The target was a putative PIN-family toxin from a toxin-antitoxin system: MGKKTKVVLDTNIWVSIFFNKTLGKEFDDLFNSGEIEVFVSEEILREIARVLEYPKIKTVLEKAGISSKEVLREISGLSKVVNPKRKLKIIREDPEDNKFLECALECGAEYIVSGDKHLLRAGEFEGIKIIPAREFIERMR

The starting binder was a nanobody (VHH): EVQLVESGGGLVQTGDSLRLSCAASGSITGIFIMAWFRQAPGKQRELVARVNDAGDEEYADFAKVRFTISRDTAKQTVYLQMSSLRPEDTAVYYCAVIRFVRYYWGQGTQVTVSS

Co-folded model of the target and the binder:
């Protein structure tokens, strides 16, 4: 097992990882296993940064004694940053979702993990499988 | 899964020093925070000190002068040096690893400070 599985996580998956104790622990195990390689782009990081400033998210951070800066630092420590060269217009219902396809194409990801119905409806894009978090976790077992 | 093993607790006298240690075992990847909390009988668990992997330290007000947190990143071990101990420091001291906003807890080690 010398090859790591390349994956892109949508923003809501990142947020679910730190909110959801069960999913978060399962992803912690995957991060610690050395079996996956997680990619982000600068555009994805900016979206995560904005979401961390939402009132409900800030309340959770404050109760835990954790800053948004510390969360972003942890994401950066678990990820590799790529700069997508292609602009895509595949997801028309929410054009902001195309950044995940762009990132995945740039890094050669096998998977995009998402809970977003528009991304999931696409199913597959140029060999990249778009699947829910539970399916991804099961496949990595 | 992250497992935390605390050591160094015990019975000491007022004015004594004590060093707690906590090793995180299992595979741990990335950046995370290590911390010490304590819980006295009838009270809520409270932060004592925490440290990230860049060495940034944060202390509760009661701990700023008398306690020092330190971290050995290579061993994934966190220490709490406690000096000038007082009876009010009597508590179960818990080690924690914080990944994002989620906590992994140790089982705790009892520190008892007698007059």
């Amino acid at each position: 097992m010398g090859k790591k599985t390349k994956v892109v996580l949508d923003t809501n998956i990142w947020v679910s990882i730190f909110f959801n104790k069960t999913l978060g622990k399962e992803f912690d195990d995957l991060f610690n296993s050395g079996e996956i390689e997680v990619f982000v782009s600068e555009e994805i990081l900016r979206e995560i940064a904005r979401v961390l400033e939402y009132p409900k998210i800030k309340t959770v951070l404050e109760k835990a004694g954790i800053s948004s800066k510390e969360v972003l630092r942890e994401i950066s420590g678990l990820s590799k940053v790529v700069n997508p060269k292609r602009k895509l217009k595949i997801i028309r219902e929410d054009p902001e979702d195309n950044k995940f396809l762009e990132c995945a194409l740039e890094c050669g990801a096998e998977y995009i993990v998402s809970g977003d119905k528009h991304l999931l409806r696409a199913g597959e894009f140029e060999g990249i499988k778009i699947i829910p978090a539970r399916e991804f976790i099961e496949r990595m077992r | 899964e992250v497992q935390l093993v605390e050591s160094g607790g015990g019975l000491v006298q007022t004015g004594d020093s004590l060093r707690l240690s906590c090793a995180a075992s299992g595979s741990i990847t990335g950046i995370f925070i290590m911390a010490w909390f304590r819980q006295a009988p009838g009270k809520q668990r409270e932060l004592v000190a925490r440290v990230n992997d860049a060495g940034d330290e944060e202390y509760a007000d009661f701990a700023k002068v008398r306690f020092t947190i330190s971290r050995d990143t290579a061993k994934q071990t966190v220490y709490l040096q406690m000096s000038s101990l007082r009876p009010e420091d009597t508590a179960v001291y818990y080690c924690a690893v914080i990944r994002f906003v989620r906590y992994y807890w140790g089982q705790g080690t009892q520190v008892t400070v007698s007059s």

The site was a mostly helical surface of the target. A hydrophobic patch that included Ile17, Phe18, Leu61, Ile66, Val71 and Leu78 was bordered by Lys25, Asp28 and Asn32 on one side and Glu70, Arg73 and Glu74 on the other. The nanobody's CDR3 lay over the patch, with CDR1 and CDR2 along the edges. Residues are numbered sequentially along each chain, not by an antibody scheme. All structures and outcomes here were predicted, and none was tested experimentally. Each design was made from, and compared with, the best one so far, called the parent.

The first design was I31E/I98F/F100Y. In CDR1, Ile31 had rested against the target's Arg73, Glu74 and Gly77, while in CDR3 Ile98 met target Ile66 and Phe100 sat deep in the hydrophobic patch. Computed binding went down sharply, and the nanobody could not be placed reliably. A carboxylate beside target Glu74 or a hydroxyl in the patch could have been costly, but the effects could not be separated.

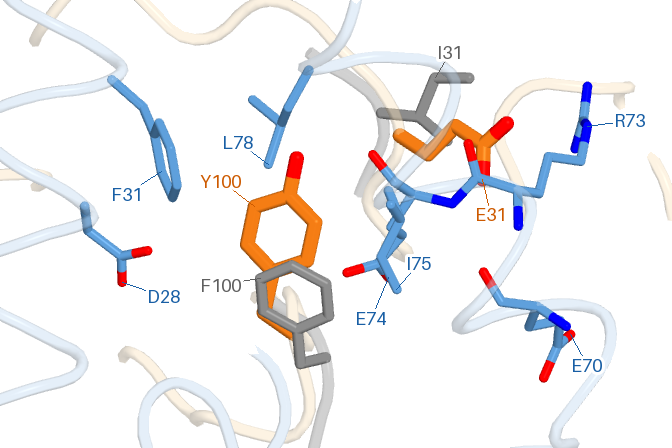
F100Y and I31E laid onto the parent's pose near target Arg73, Glu74 and Leu78, with old side chains gray, new ones orange and target residues blue. These views use one predicted model apiece and draw its polar contacts as dashes; a bond that most other predictions lack is treated as absent in the text.

I33E replaced a CDR1 isoleucine that lay against the target's Glu70. This one mutation sent computed binding far down and left the pose uncertain. The likely cause was repulsion between the new glutamate and Glu70.

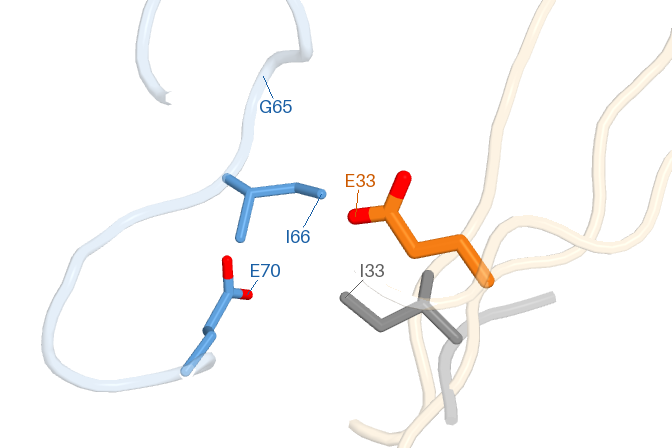
I33E with target Gly65, Ile66 and Glu70.

Y104D changed a CDR3 tyrosine that leaned on the target's Lys25 and hydrogen-bonded to its Asp28. Computed binding went down. The aspartate found no lasting partner, and the binder's Val101 lost target Ile66. Aspartate was probably too short to replace the ring, and its charge was a poor match for Asp28.

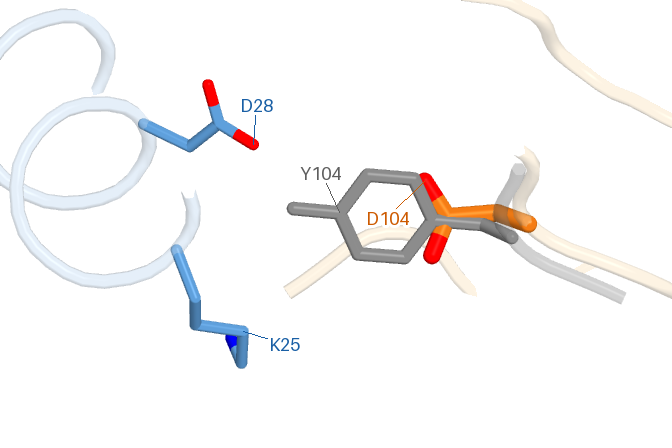
Y104D beside target Lys25 and Asp28.

Next came G30P/F100L/Y103D. The binder's Gly30 had grazed target Gly77 and Leu78, Phe100 filled the patch, and Tyr103 hydrogen-bonded to the backbone of target Ala64. There was a large drop in computed binding, with no dependable pose. Proline may have distorted CDR1, or the added charge may have been unwelcome.

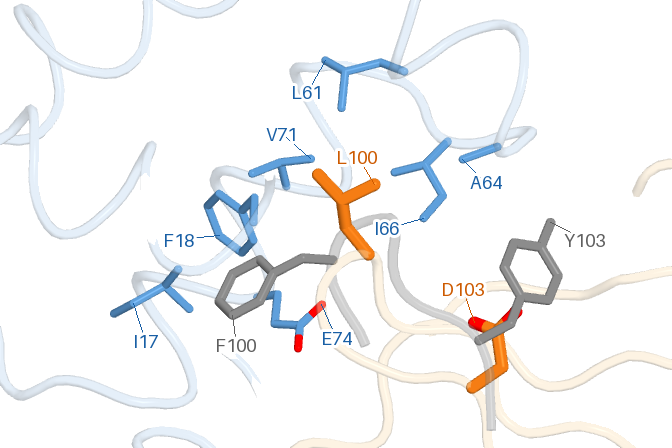
F100L and Y103D with target Phe18, Ala64, Val71 and Glu74.

F32Y/R50L/R99N altered Phe32, which only brushed the target's Glu74, and two arginines. Arg50 in CDR2 had paired with target Glu70 and the Gly65 backbone, and Arg99 in CDR3 with target Asp28. Computed binding fell steeply and the model settled on no clear pose. Removing both salt bridges at once was a plausible reason.

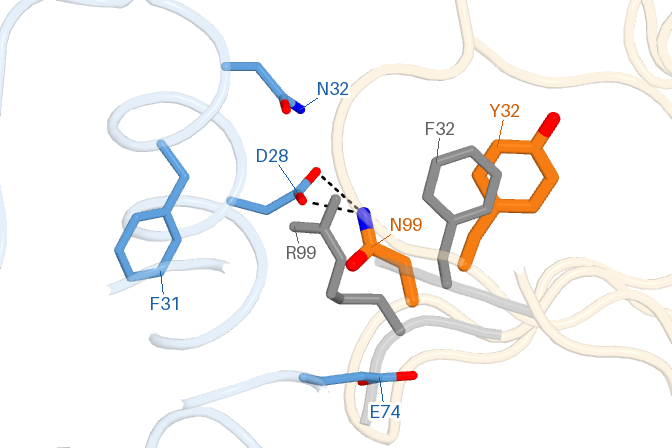
R99N and F32Y near target Asp28, Asn32 and Glu74.

I31H/F100L/Y103T revisited the binder's Ile31 by target Arg73 and Glu74, Phe100 in the patch, and Tyr103 by the target's Ala64 backbone. Computed binding went up, and this design became the parent. His31 stayed against Arg73 and Glu74, Leu100 met target Phe18 and Leu78 and kept the backbone hydrogen bond to Glu74, and Thr103 had no regular partner. The binder's Arg99 added a hydrogen bond to target Asn32. No single mutation could be credited, but leucine at 100 was evidently tolerated, which pointed to G30P or Y103D in the earlier loss.

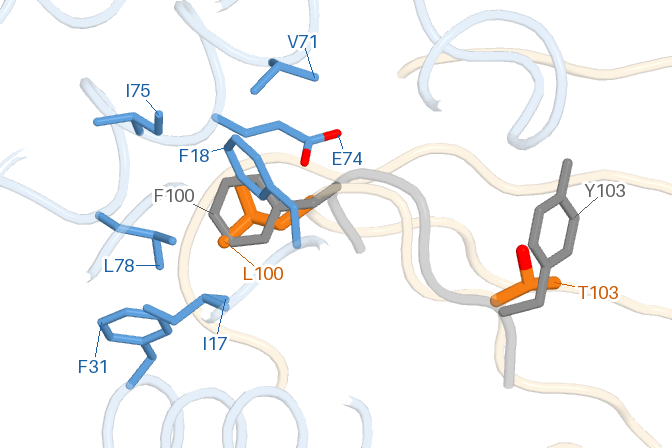
F100L and Y103T with target Phe18, Glu74 and Leu78.

R99Q/V101A/R102H lay wholly in CDR3. Arg99 had held the target's Asp28 and Asn32, Val101 touched its Phe18 and Ala64, and Arg102 reached its Lys21 backbone and Lys25. Computed binding went down a long way, and no trustworthy pose emerged. Glutamine could not supply the salt bridge and alanine offered less hydrophobic surface, so either may have contributed.

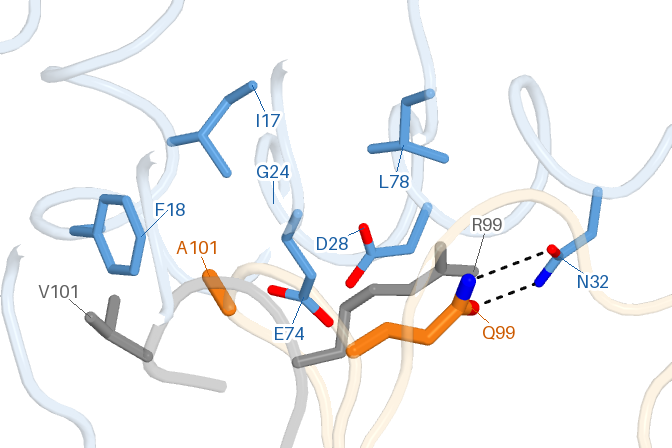
V101A and R99Q near target Phe18, Asp28 and Asn32.

In G30A/L100I/R102Q, the binder residues replaced were Gly30, at the fringe of target Gly77 and Leu78; Leu100, on target Phe18 and Leu78; and Arg102, by target Lys21 and Lys25. The result was lower computed binding. Ala30 and Ile100 both made new contacts, but Gln102 hardly reached Lys25, and the binder's Thr29 lost its hydrogen bonds to target Phe31 and Asn32. The methyl added at 30 may have nudged CDR1 out of place.

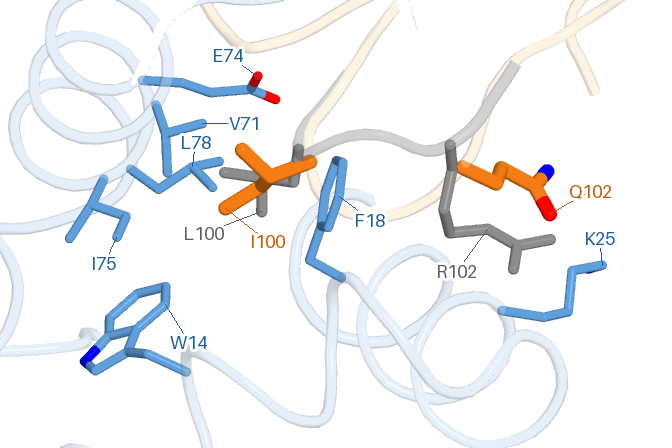
L100I and R102Q with target Trp14, Phe18, Lys25 and Leu78.

I98Q swapped the CDR3 isoleucine that touched the target's Ile66. Computed binding rose, and the mutation was carried forward. Gln98 itself only skimmed target Ala64, Ile66 and Glu74. Nearby, the binder's Arg50 gave up its salt bridge to Glu70 and bonded to the Ala64 backbone, while Arg102 regained a hydrogen bond to the target's Ile17 backbone. The benefit may have been indirect, since the glutamine's own contacts did not explain it.

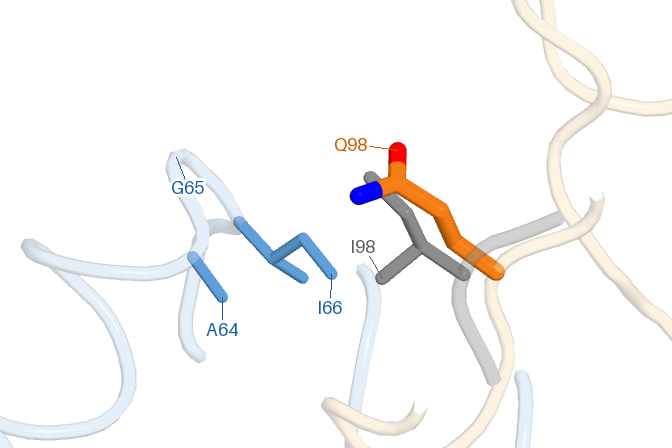
I98Q beside target Ala64, Gly65 and Ile66.

L100T put a small polar residue where the binder's leucine had lain on target Phe18 and Leu78. Computed binding dropped heavily. Thr100 kept Phe18, touched target Val71 and added a hydrogen bond to Glu74, but no longer reached Leu78. That bond apparently could not make up for leaving the hydrophobic patch underfilled.

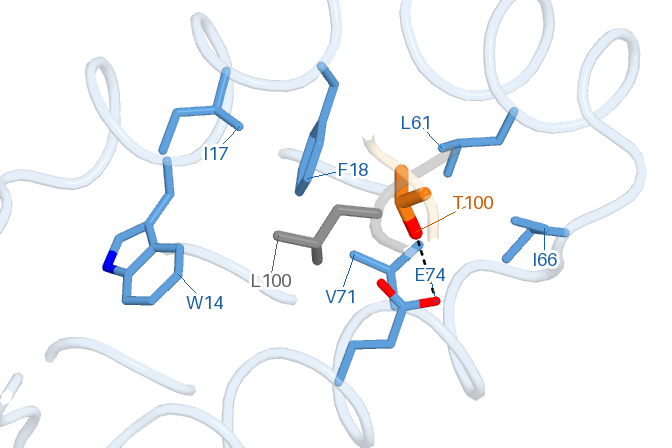
L100T with target Phe18, Val71 and Glu74.

I28A/T29Q/F32G reworked CDR1. The binder's Ile28 and Phe32 had been only marginally in contact, whereas Thr29 hydrogen-bonded to target Phe31 and Asn32 and touched Leu78. Computed binding was far lower, and the pose was unresolved. Glutamine may not have fitted the threonine's place, and losing two large side chains may have loosened the loop.

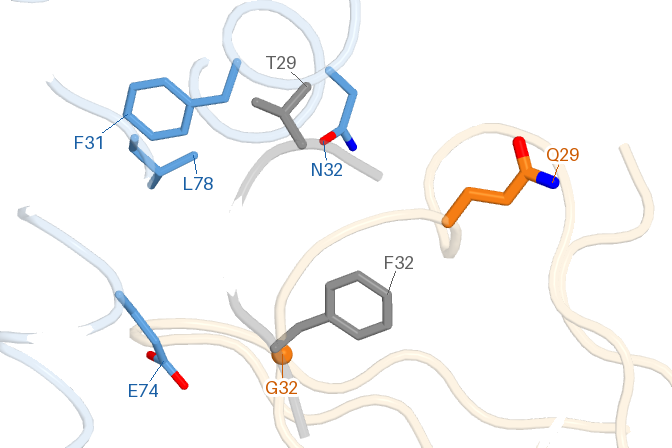
T29Q and F32G laid onto the parent's pose near target Phe31, Asn32, Glu74 and Leu78.

D53W removed the CDR2 aspartate that formed a salt bridge with the target's Arg73. Computed binding went down sharply, with no reliable placement. Tryptophan can stack on arginine, but here the lost charge pair, the added bulk or both seemed to matter more.

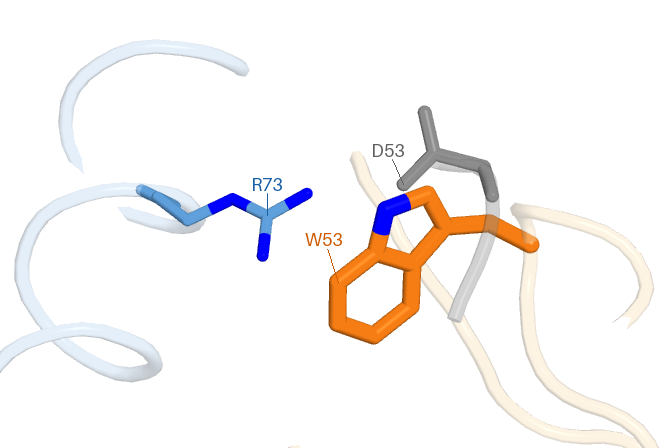
D53W beside target Arg73.

E58Q/V101L/R102Q changed Glu58 in CDR2, which just reached target Gly65, and two CDR3 residues. Val101 had touched only target Phe18, and Arg102 had engaged the target's Ile17 backbone, Gly24 and Asp28. Computed binding went up, making this the new parent. Leu101 spread across target Phe18, Phe19, Leu61 and Ile66, Gln102 hydrogen-bonded to the backbone of Ile17 and Phe18, and Gln58 stayed peripheral. Fuller coverage of the patch was a likely contributor, though no mutation was isolated. R102Q had also appeared in a design that lost ground, so its value may depend on its neighbors.

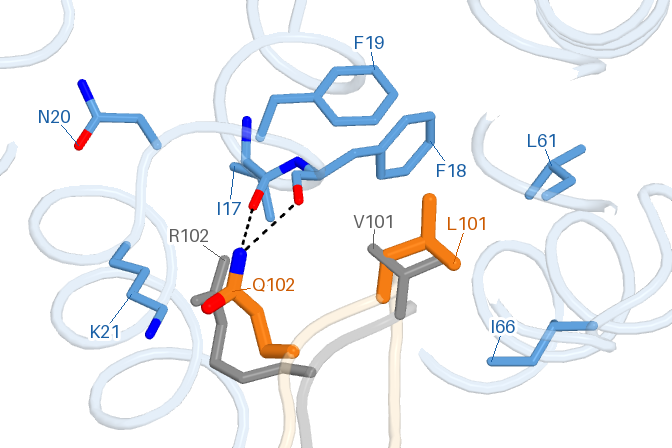
R102Q and V101L with target Ile17, Phe18, Phe19, Leu61 and Ile66.

F32M/L101R/Y104H replaced the binder's Phe32, at the edge of target Glu74, along with Leu101 in the patch and Tyr104 on target Lys25 and Asp28. A large fall in computed binding followed, and the pose became uncertain. Forcing arginine's charge among hydrophobic side chains was the most obvious suspect.

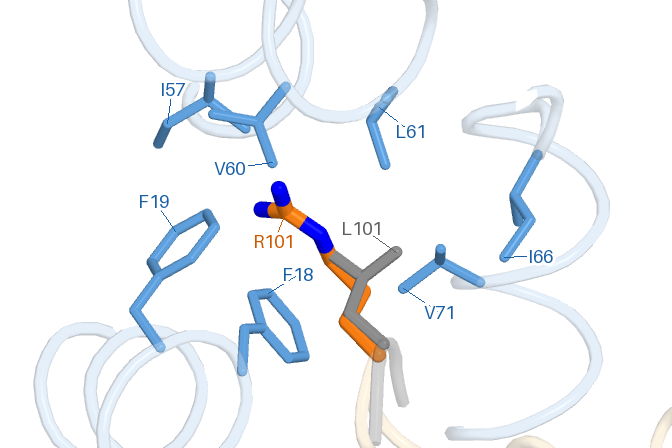
L101R laid onto the parent's pose among target Phe18, Phe19, Leu61 and Ile66.

R99K kept the charge of a CDR3 arginine that paired with target Asp28, hydrogen-bonded to Asn32 and lay against Phe31, Glu74 and Leu78. Computed binding went down steeply. Lys99 retained both polar interactions but lost the other contacts, and the binder's Leu100 and Gln102 lost contacts too. Charge alone seemed insufficient: the broad, flat guanidinium group probably also helped seat the loop.

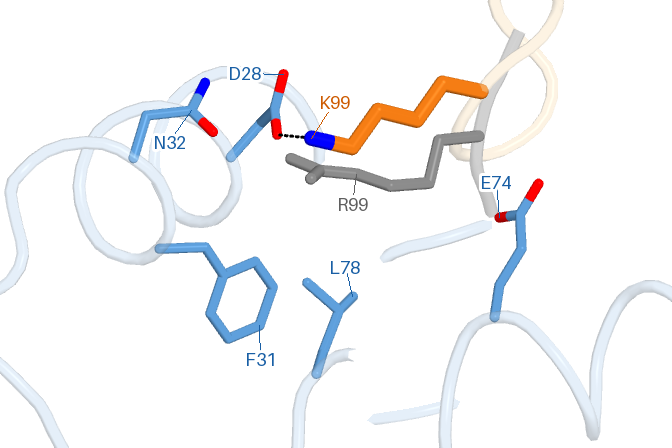
R99K with target Asp28, Phe31, Asn32, Glu74 and Leu78.

I33F/R99K/Y104N combined that mutation with changes to the binder's Ile33, on target Glu70, and Tyr104, on target Lys25 and Asp28. Computed binding was again much lower, this time without a credible pose. R99K and a different replacement of Tyr104 had each been costly alone, so little could be learned about Phe33.

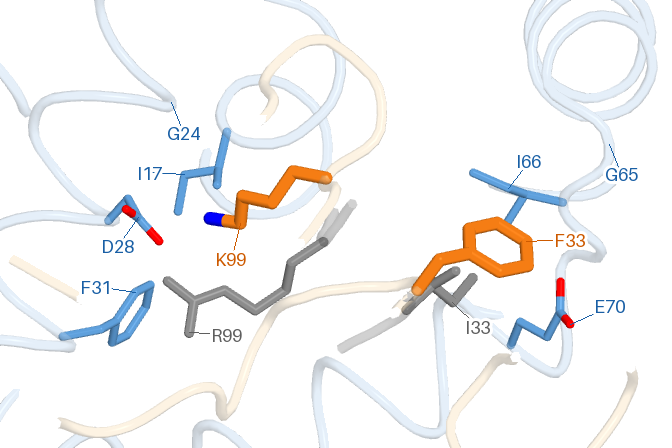
R99K and I33F near target Asp28, Phe31, Ile66 and Glu70.

I28T/G30L/R50K involved the binder's Ile28 and Gly30, which lightly touched target Asn32 and Gly77 respectively, and Arg50, bonded to the target's Ala64 backbone. Computed binding sank a long way. Thr28 and Lys50 found backbone hydrogen bonds at target Asn32 and Gly65, but Leu30 had no stable contact. The binder's Thr29 lost its hydrogen bonds, as it had in the design with G30A, suggesting that CDR1 depended on the glycine for its shape.

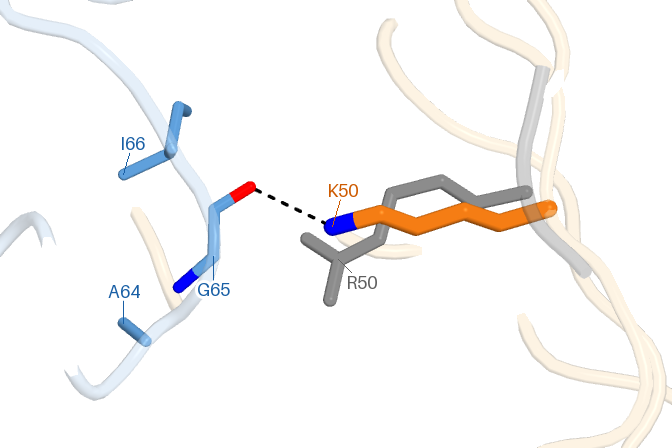
R50K with target Ala64, Gly65 and Ile66.

S27G/A54F/L100F changed the binder's Ser27 and Ala54, in slight contact with target Asn32 and Arg73 respectively, and Leu100, which by now touched target Trp14, Ile17, Phe18, Glu74 and Leu78. Computed binding went down by a wide margin. Phe54 lay against Arg73 and Phe100 filled the patch, but the binder's His31 lost Arg73 and Glu74. The added bulk may have displaced CDR1, although phenylalanine at 100 had been accommodated in the starting design.

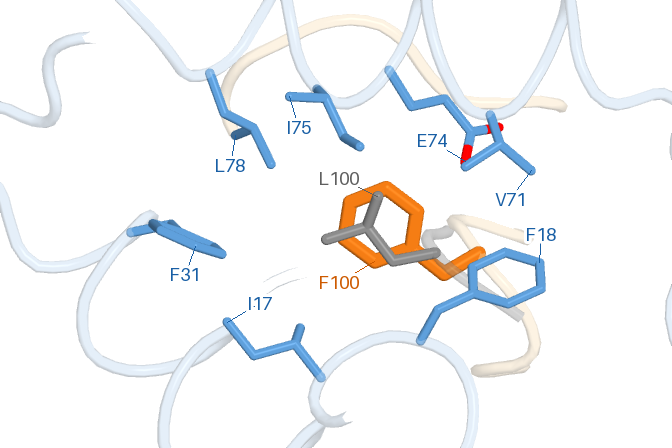
L100F with target Ile17, Phe18, Glu74, Ile75 and Leu78.

The best design overall was the one produced by E58Q/V101L/R102Q, which also carried I31H, I98Q, F100L and Y103T. Its computed binding was far above that of the starting nanobody, and its interface was predicted with confidence.

Its sequence was: EVQLVESGGGLVQTGDSLRLSCAASGSITGHFIMAWFRQAPGKQRELVARVNDAGDEQYADFAKVRFTISRDTAKQTVYLQMSSLRPEDTAVYYCAVQRLLQTYWGQGTQVTVSS

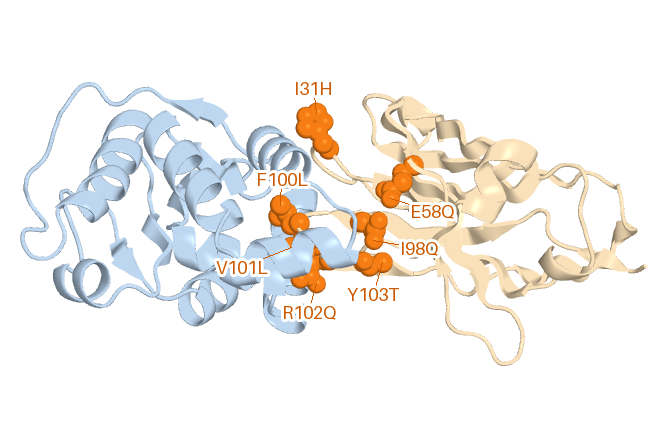
The final complex, with the target pale blue, the binder pale orange and the side chains that differ from the start shown as orange spheres.

Taken together, the predictions favored a hydrophobic CDR3 tip surrounded by well-matched polar contacts. Leucines at binder positions 100 and 101 covered the patch around target Phe18. Arginine at 99 and tyrosine at 104 both engaged target Asp28, and aspartate at 53 paired with target Arg73. Isoleucine at 33 suited the position against target Glu70, and threonine at 29, with glycine beside it, held CDR1 to target Phe31 and Asn32. Glutamine was preferred to isoleucine at 98. His31, Gln102 and Arg50 also contacted the target in the best design, though none was tested alone.

The predictions disfavored small polar or charged residues in the patch, acidic side chains facing target Glu70 or Asp28, a bulky aromatic in place of the binder's Asp53, and even lysine in place of its Arg99. Every design that replaced the binder's Gly30 or Phe32 also lost computed binding, always alongside other mutations, so these lightly contacting CDR1 residues seemed safest left alone.